Client: The target is an HTH bat-type domain-containing protein from Sulfolobaceae, and the binder is a 75-residue minibinder.

Target sequence: MSLFNLSLVTFEIDHEDCWSKLTSSFPVQVKTIFAKPSKGKDYILGMDEVKTYNRRVFKDFLKSFKKEKSIYEIIQILELDSRRGIYRILFKERYENMIMSIIENYMTLYIKDLIKEGNERLLLIMPSSDVTMLKRDLESIGKIHYFNAKLVNFNDFVPTFFDFSEQERNAVLHAIRLGYYEYPRRINLEELGKIMGISKPTLEEYLRKAEKKIMSKIFREFYQQDLLFHSPDY

Starting binder: DSDDDESFLSFFIREMMQIVFIFIELGGNDEARALLRMLLSIARRVQKDNPNSRALKRRIKFIEQMLKELDEADQ

Modelled complex:
């Protein structure tokens, strides 16, 4: 079923006054793990993953990155795999005129990026009706090398996000349908188990496993934002 | 949990919308509607603290339109 016209949007943009230009000076590739505008829009809290050849290249890149005027603060540096040259930087950067700040103004269902050779490449899934305005916003801050939009069915690009067993899936679906997750609840576990023909302990096990899988998917990105729980910007 | 944080809500809506579309594909329109109503309720609560956010208005409008289209599809 295709209730909405959704577009797969791909573009590459050259953003002159951005740290992304450093990827033309250093042999690094960068992808955004998350980008979260502060409540007052004073900055973006970002976590980027940097892939490089070795620690020396990363160190040289980081020295220049710190000096970029769009970079306000380096909060933490993580070495995920020094042998493979994989690092993460948690930092604050300028809110104004940044690609991720523009994207946050739109309803997006999916975002991926890759920053290398001085350019930012992005892949989005978003409502088709917003695509023209997004392009105009992007043109105001950088040179677009290409911009493509193609109508898509969202499920053509969605991998299985949750590895539910049949029993877990059925338990979650019944729980949602019958109001178990509403506040206040419209049904308790004992009542739900009777409807489903399974014991309360069995139902509780299925729901706990499903909830863990949902939370693990969401929390994986959120775990990378662990400092958010300790940030005054919560 | 800071449910009033607009930026966290943006992330949360994006993740939950993926689930909504999965329910729709599987024929679970009632489940999709329940999730959408939950998201809309949260978004409207955050909107009271952020009345001038165009991004939040855009997200609310999207959720409202999805609910409308699901209702029409069931007819």
């Amino acid at each position: 079923m295709s209730l909405f016209n959704l577009s797969l949007v791909t573009f590459e943009i050259d953003h002159e006054d951005c740290w992304s230009k450093l990827t033309s000076s250093f042999p690094v590739q960068v992808k955004t793990i998350f980008a979260k505008p502060s409540k007052g829009k004073d900055y973006i809290l970002g976590m980027d993953e940097v892939k490089t050849y070795n620690r020396r290249v990363f160190k040289d890149f980081l020295k220049s990155f710190k000096k970029e005027k769009s970079i306000y603060e380096i909060i933490q540096i993580l070495e995920l795999d020094s042998r493979r040259g994989i690092y993460r930087i948690l930092f604050k950067e300028r809110y104004e005129n940044m690609i991720m700040s523009i994207i946050e103004n739109y309803m997006t269902l999916y975002i991926k990026d890759l920053i290398k050779e001085g350019n930012e490449r992005l892949l989005l899934i978003m409502p088709s009706s917003d695509v023209t305005m997004l392009k105009r916003d992007l043109e105001s801050i950088g040179k677009i090398h290409y911009f493509n939009a193609k109508l898509v069915n969202f499920n053509d690009f969605v991998p299985t996000f949750f590895d539910f067993s049949e029993q877990e899936r059925n338990a979650v679906l019944h729980a949602i349908r019958l109001g178990y997750y509403e506040y206040p609840r419209r049904i308790n576990l004992e009542e739900l188990g009777k409807i489903m023909g399974i014991s309360k302990p069995t139902l509780e096990e299925y729901l706990r496993k499903a909830e863990k899988k949902i939370m693990s998917k969401i929390f994986r990105e959120f775990y990378q934002q662990d400092l958010l729980f300790h940030s005054p910007d919560y | 949990d800071s449910d009033d944080d607009e930026s966290f809500l943006s992330f949360f809506i994006r993740e939950m919308m993926q689930i909504v579309f999965i329910f729709i594909e599987l024929g679970g329109n009632d489940e999709a509607r329940a999730l959408l109503r939950m998201l809309l309720s949260i978004a409207r609560r955050v909107q009271k603290d952020n009345p001038n956010s165009r991004a939040l208005k855009r997200r609310i409008k999207f959720i409202e339109q999805m609910l409308k289209e699901l209702d029409e599809a069931d007819q």

Consultant: Every structure and every change in binding discussed here is a computed prediction, unconfirmed by measurement.

Client: The first design is F23Y+L26F+A55R. In helix 1, Phe23 packs on the target's Leu173 and Ile176, while Leu26 grazes its Arg169. Ala55, in helix 3, rests on target Asn105. What happens?

Consultant: A large predicted loss, so the starting binder remains the incumbent. No reliable binding pose emerges. All three side chains grow, which could crowd the interface, but none can be blamed individually.

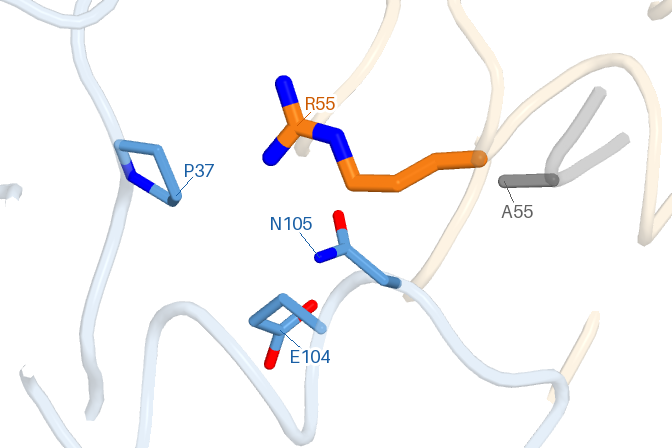
A55R beside target Pro37, Glu104 and Asn105, with the old side chain gray, the new one orange and target residues blue. Only one of the repeated predictions is pictured each time, with dashes for its possible hydrogen bonds; only those that persist from model to model count as bonds in the text.

Client: What about A34Q, in helix 2? Ala34 has no lasting contact with the target.

Consultant: Predicted binding is essentially unchanged, and the incumbent stays. Gln34 finds no partner either, so its amide probably has little to contribute here.

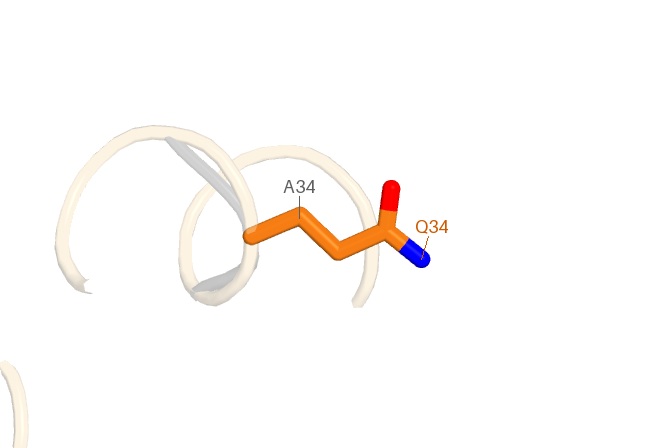
A34Q, with no target residue near enough to draw.

Client: Next is S2Q+R58I+R59Q. Ser2 sits in a loop, free of the target. In helix 3, Arg58 hydrogen-bonds to the backbone of target Asn105, packs on Tyr106 and forms a salt bridge with Asp130. Arg59 bonds to the target backbone at Glu104 and Tyr106, and pairs with Glu104's charge.

Consultant: This design is predicted to bind more weakly and is dropped. Its placement is uncertain. Losing the arginines is the likely cause, since isoleucine's side chain cannot hydrogen-bond and glutamine is shorter and uncharged.

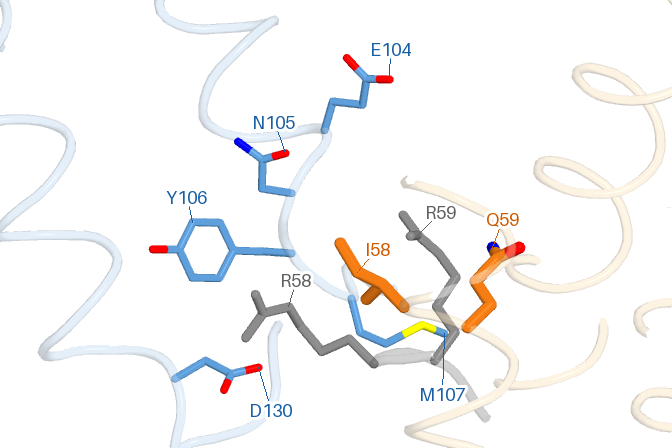
R58I and R59Q near target Glu104, Asn105, Tyr106 and Asp130.

Client: And F21L+R54Q+R59F? Phe21, in helix 1, packs on target Leu6, Leu109 and Phe154. In helix 3, Arg54 has no steady partner, while Arg59 makes those backbone bonds.

Consultant: The predicted loss is large, with no dependable pose, and the incumbent holds. Phenylalanine cannot reproduce Arg59's hydrogen bonds, making that mutation a suspect, though the other two are not separated from it.

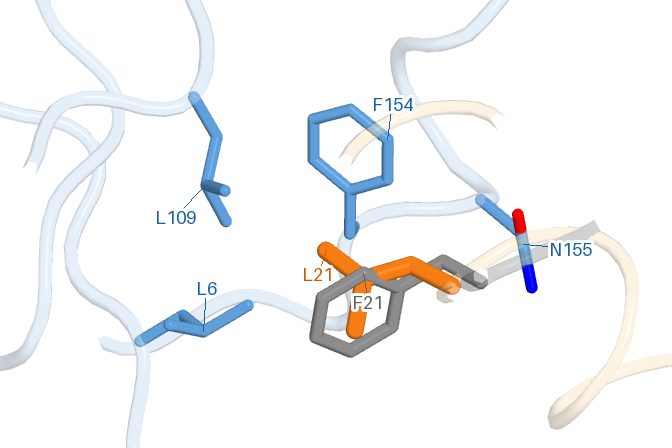
F21L laid onto the incumbent's pose, near target Leu6, Leu109 and Phe154.

Client: What does F23Y do alone, given Phe23's packing on target Leu173 and Ile176?

Consultant: It makes no clear predicted difference, so it is not kept. Tyr23 loses steady contact, while binder Leu26 picks up target Arg177. The original packing seems dispensable, and the first design's loss probably involved L26F or A55R.

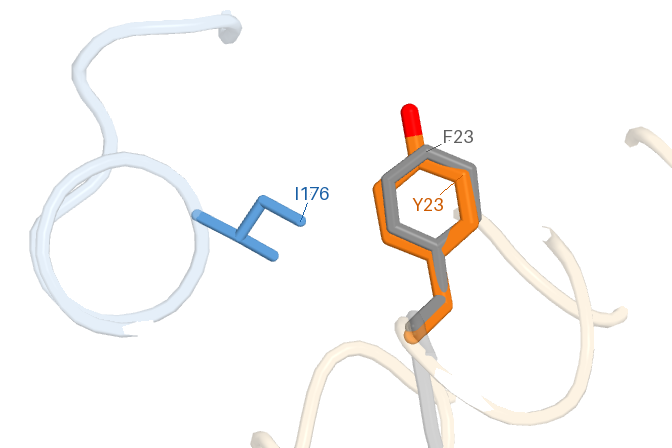
F23Y near target Ile176.

Client: How about L70I? Leu70, in helix 3, lies against target Leu3.

Consultant: The prediction is level, and Leu70 stays. Ile70 only brushes target Phe4, suggesting that this spot tolerates a differently branched hydrophobic side chain.

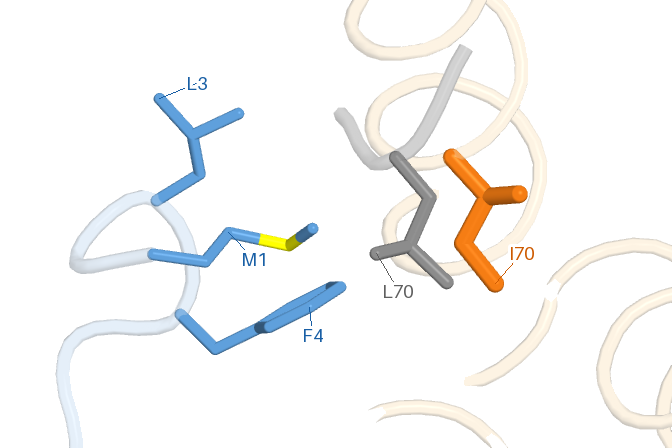
L70I near target Met1, Leu3 and Phe4.

Client: Consider D5K+Q18R+E69A. Asp5, in the opening loop, has no stable contact. Gln18, in helix 1, bonds to the backbone of target Leu109 and packs on Phe154 and Phe161. Glu69, in helix 3, touches target Leu3 and Phe4.

Consultant: Neither a predicted gain nor a loss, so none is adopted. Arg18 preserves glutamine's contacts and adds a salt bridge to target Glu221. Ala69 retains only Phe4, and Lys5 stays free. Binder Ser7 and Ser10 lose their hydrogen bonds to the target, which may offset the new bridge.

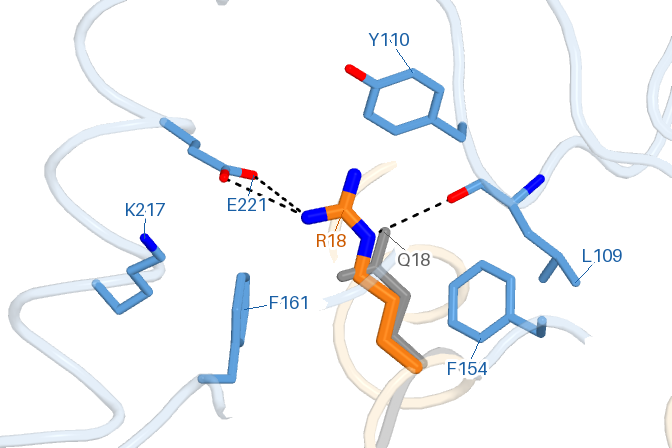
Q18R among target Leu109, Phe154, Phe161 and Glu221.

Client: What if E25K reverses a charge in helix 1? Glu25 packs against target Asn155 and hydrogen-bonds to it.

Consultant: Predicted binding stays about the same, leaving the incumbent in place. The pose shifts and Lys25 hardly reaches Asn155, so that hydrogen bond appears to matter little.

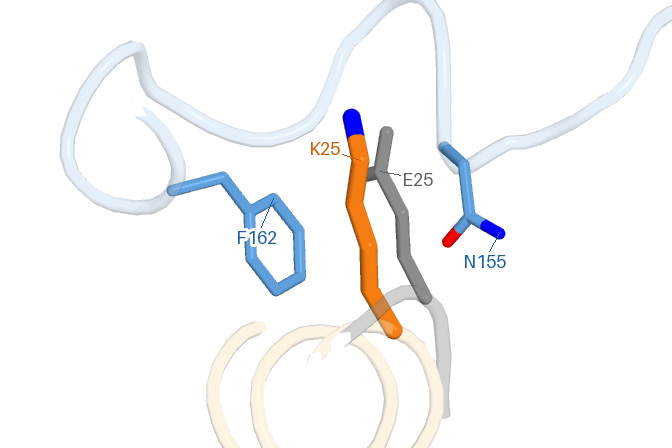
E25K near target Asn155 and Phe162.

Client: And E31Y, in helix 2? Glu31 packs on target Ile176 and forms a salt bridge with Arg177.

Consultant: A predicted tie, so it is set aside. Tyr31 has no steady contact, and the binder shifts. Its Phe12 gains target Gln225, while its Phe62 and Gln65 leave target Phe4. These changes may roughly cancel.

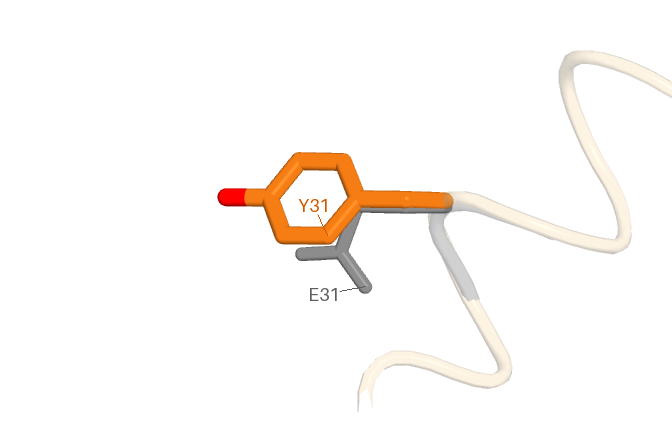
E31Y, with no target residue close enough to show.

Client: Now I22A+E25R+Q65E. In helix 1, Ile22 packs on target Phe161 and Glu25 bonds to Asn155. Gln65, in helix 3, touches target Phe4.

Consultant: The prediction barely moves, and the incumbent stands. Ala22 skims target Val158 and Phe162, Arg25 packs on Asn155 without the hydrogen bond, and Glu65 loses contact. None of the original side chains looks essential.

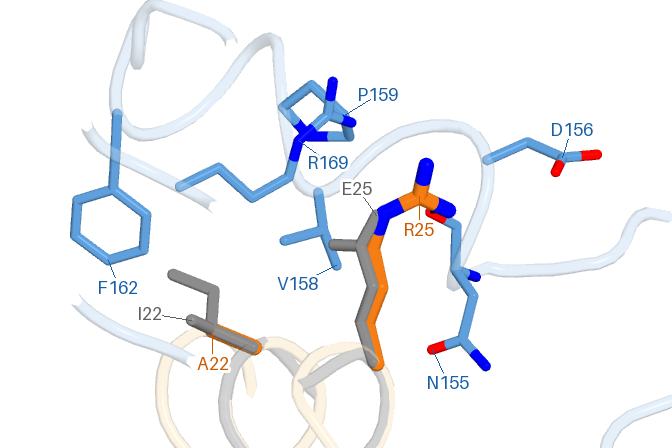
E25R and I22A near target Asn155, Val158 and Phe162.

Client: What about E31Q, which removes the charge that Glu31 pairs with target Arg177?

Consultant: Predicted binding is comparable, and Glu31 is retained. Gln31 merely grazes target Glu182. With tyrosine also tolerated, the salt bridge probably contributes little, as is common for exposed charge pairs.

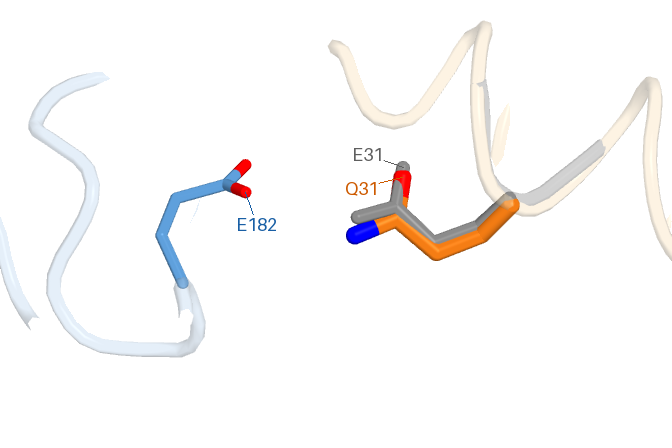
E31Q near target Glu182.

Client: Then E25Q+F62I+E69W. Glu25 bonds to target Asn155, and Glu69 touches target Leu3 and Phe4. Phe62, in helix 3, packs on target Phe4, Met107 and Pro127.

Consultant: That brings a predicted loss and is discarded. No pose is well supported. Position 25 has accepted other residues, so suspicion falls on removing Phe62's ring from its hydrophobic patch or adding bulky Trp69.

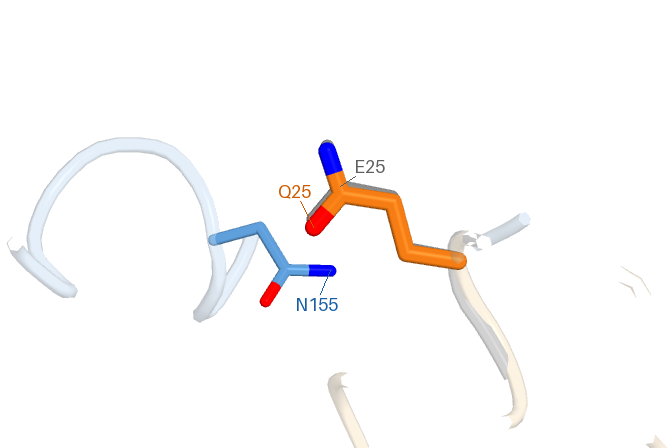
E25Q laid onto the incumbent's pose, beside target Asn155.

Client: What does A55G do? Ala55's methyl group, in helix 3, rests on target Asn105.

Consultant: It is predicted to bind more tightly and becomes the incumbent. Gly55 only lightly touches target Glu104 and Asn105. Binder Asp3 gains target Lys39 and Arg59 gains Met107, but both contacts also appear in neutral designs, so they do not explain the gain. Glycine usually destabilizes helices, yet removing the methyl may let this one settle more comfortably. A need for space would also fit the loss in the design containing A55R.

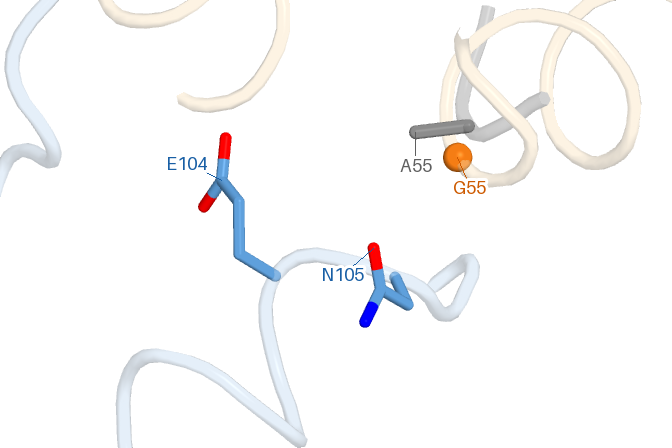
A55G beside target Glu104 and Asn105.

Client: On that background, what about E15K+D30E+R59M? Glu15, in helix 1, sits near the like charge of target Glu221. Asp30, in helix 2, has no regular partner. Arg59 bonds to the target backbone at Glu104 and Tyr106 and packs on Met107.

Consultant: Binding is predicted to be weaker, so the A55G design stays. Lys15 forms a salt bridge with Glu221, and Glu30 remains free. Met59 keeps the Met107 packing but loses the backbone bonds. Binder Arg14 takes those over, while leaving target Thr108. Plausibly, neither that rearrangement nor the new bridge makes up for Arg59.

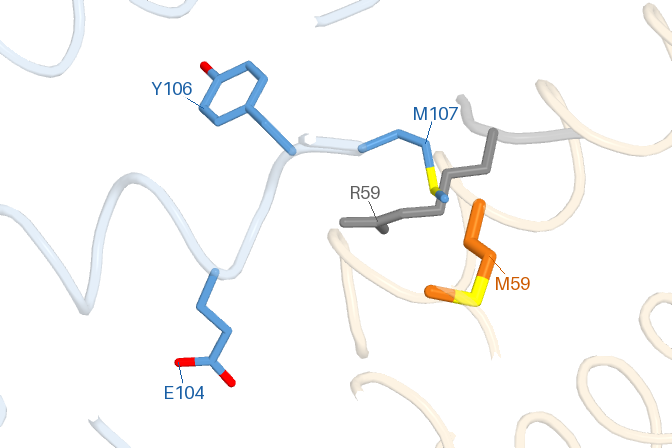
R59M near target Glu104, Tyr106 and Met107.

Client: Next, F21L+I22V+A73M. In this incumbent, Phe21 packs on target Phe4, Leu6, Leu109 and Phe154, and Ile22 on Phe162. Ala73, in helix 3, has no steady contact.

Consultant: A predicted gain, and all three are carried forward. Leu21 trades target Leu6 for Phe161, Val22 keeps Phe162, and Met73 reaches Leu3. Binder Ile24 also gains target Phe154, and Glu15 pairs with Lys217. Smaller side chains may nest better among the target's aromatic rings while methionine extends the hydrophobic contact, but the credit cannot be divided. Leucine's acceptance here points toward R59F in the earlier F21L design.

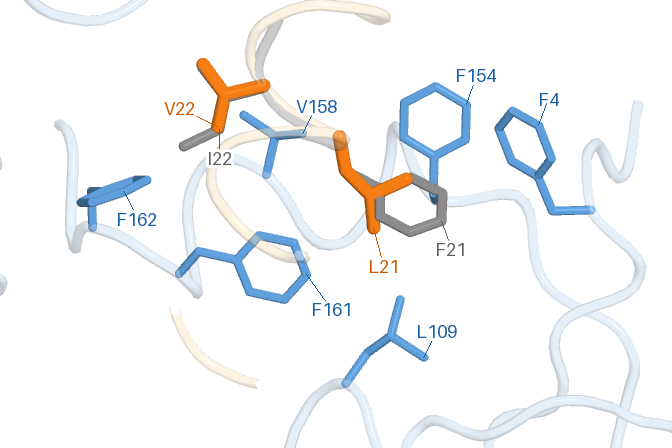
F21L and I22V among target Phe4, Leu109, Phe154, Phe161 and Phe162.

Client: And R59H alone? Arg59 still bonds to the backbone of target Glu104 and Tyr106 and packs on Met107.

Consultant: It is predicted to bind much more weakly and is rejected, with no convincing pose. This isolates position 59. Histidine is shorter and mostly uncharged, so it probably cannot reach and bind the backbone carbonyls as arginine does. That fits the losses in the designs with glutamine, phenylalanine or methionine there.

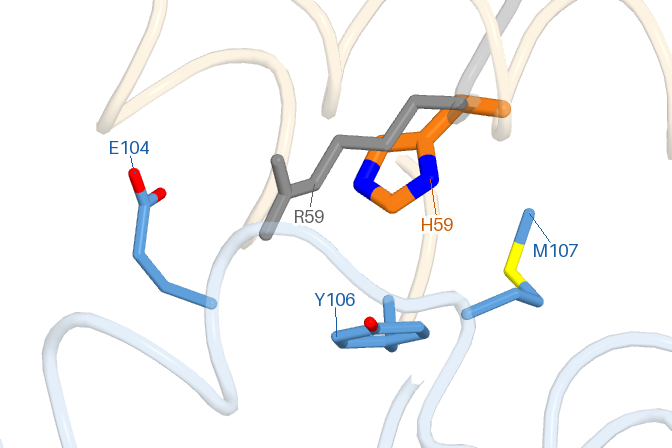
R59H near target Glu104, Tyr106 and Met107.

Client: What about F8E+I42E+K61R, in helices 1, 2 and 3 respectively? Phe8 originally packed on target Phe222, but none of the three has a steady contact in the incumbent.

Consultant: Tighter binding is predicted, making this the new incumbent. Glu8 forms a salt bridge with target Lys36 and packs on Leu228. Glu42 lies against target Phe229, while Arg61 stays free. Glutamate offers both a charge and a short hydrocarbon stretch for packing, which may suit this mixed surface, though no mutation's share is isolated.

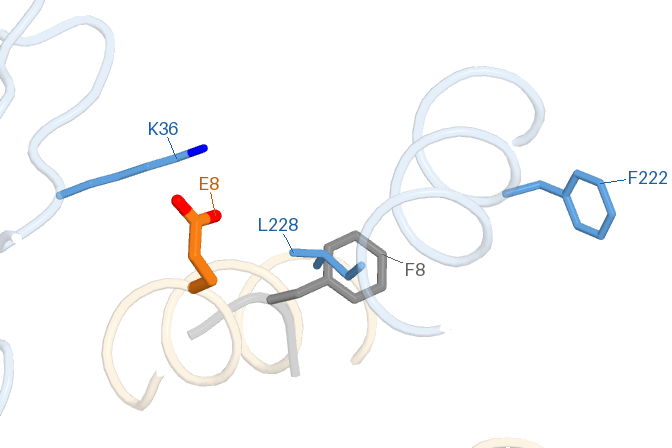
F8E near target Lys36, Phe222 and Leu228.

Client: How does S10D+R58K+F62L fare? Ser10, in helix 1, hydrogen-bonds to target Glu104. Arg58 engages target Asn105, Tyr106 and Asp130, and Phe62 packs on target Phe4, Leu6, Met107 and Pro127.

Consultant: The result is a large predicted loss, and the incumbent is kept. The binder has no trustworthy pose. Asp10 could repel Glu104, lysine lacks arginine's broad hydrogen-bonding group, and leucine covers less surface than phenylalanine. Any or all could contribute.

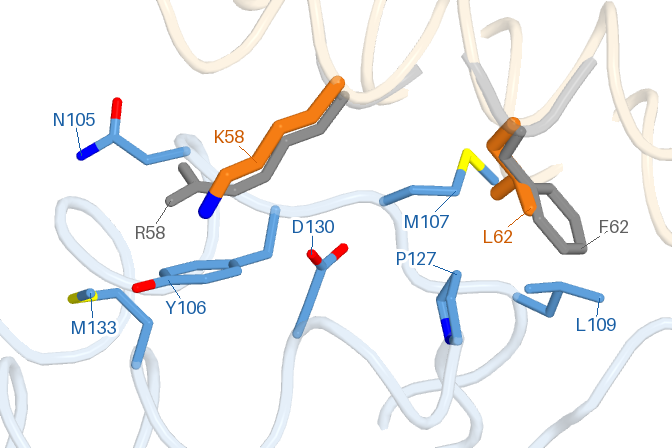
F62L and R58K laid onto the incumbent's pose, near target Asn105, Tyr106, Met107, Pro127 and Asp130.

Client: Which design is best overall?

Consultant: The one carrying F8E+F21L+I22V+I42E+A55G+K61R+A73M. It shows a large predicted gain over the start, and its interface is modelled with confidence.

Final binder: DSDDDESELSFFIREMMQIVLVFIELGGNDEARALLRMLLSEARRVQKDNPNSRGLKRRIRFIEQMLKELDEMDQ

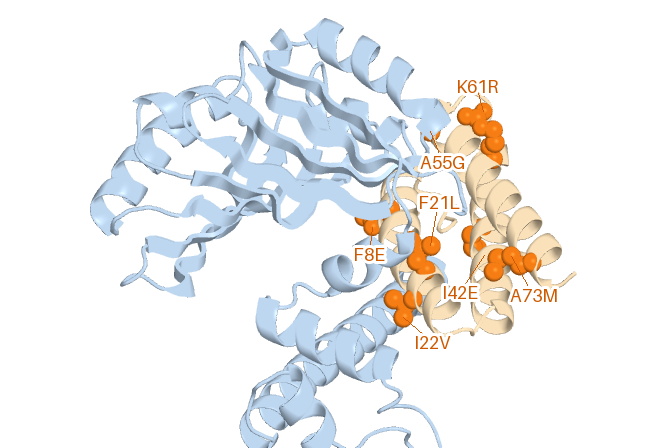
The final complex, with the target pale blue, the binder pale orange and side chains that differ from the start as orange spheres.

Client: What does this target want from a binder?

Consultant: The predictions favor anchoring helix 3 to the target's Glu104–Met107 stretch. Binder Arg59 has the firmest evidence, and glycine is preferred to alanine at nearby position 55. Arg58, reaching target Asp130, and aromatic Phe62 also look worth keeping, though both change only alongside other mutations.

Along helix 1, the models favor hydrophobic Leu21 and Val22 against target Leu109, Phe154, Phe161 and Phe162. Position 18 accepts glutamine or arginine, each bonding to target Leu109's backbone. As parts of combinations, the predictions also favor Met73 on target Leu3, Glu8 by Lys36 and Glu42 on Phe229.

Binder positions 23, 25, 31, 34 and 70 seem tolerant but offer no predicted gain with the residues tried. The predictions argue most strongly against replacing Arg59, and more tentatively against bulk at 55, a smaller side chain at 62, or an acidic residue at 10 facing target Glu104.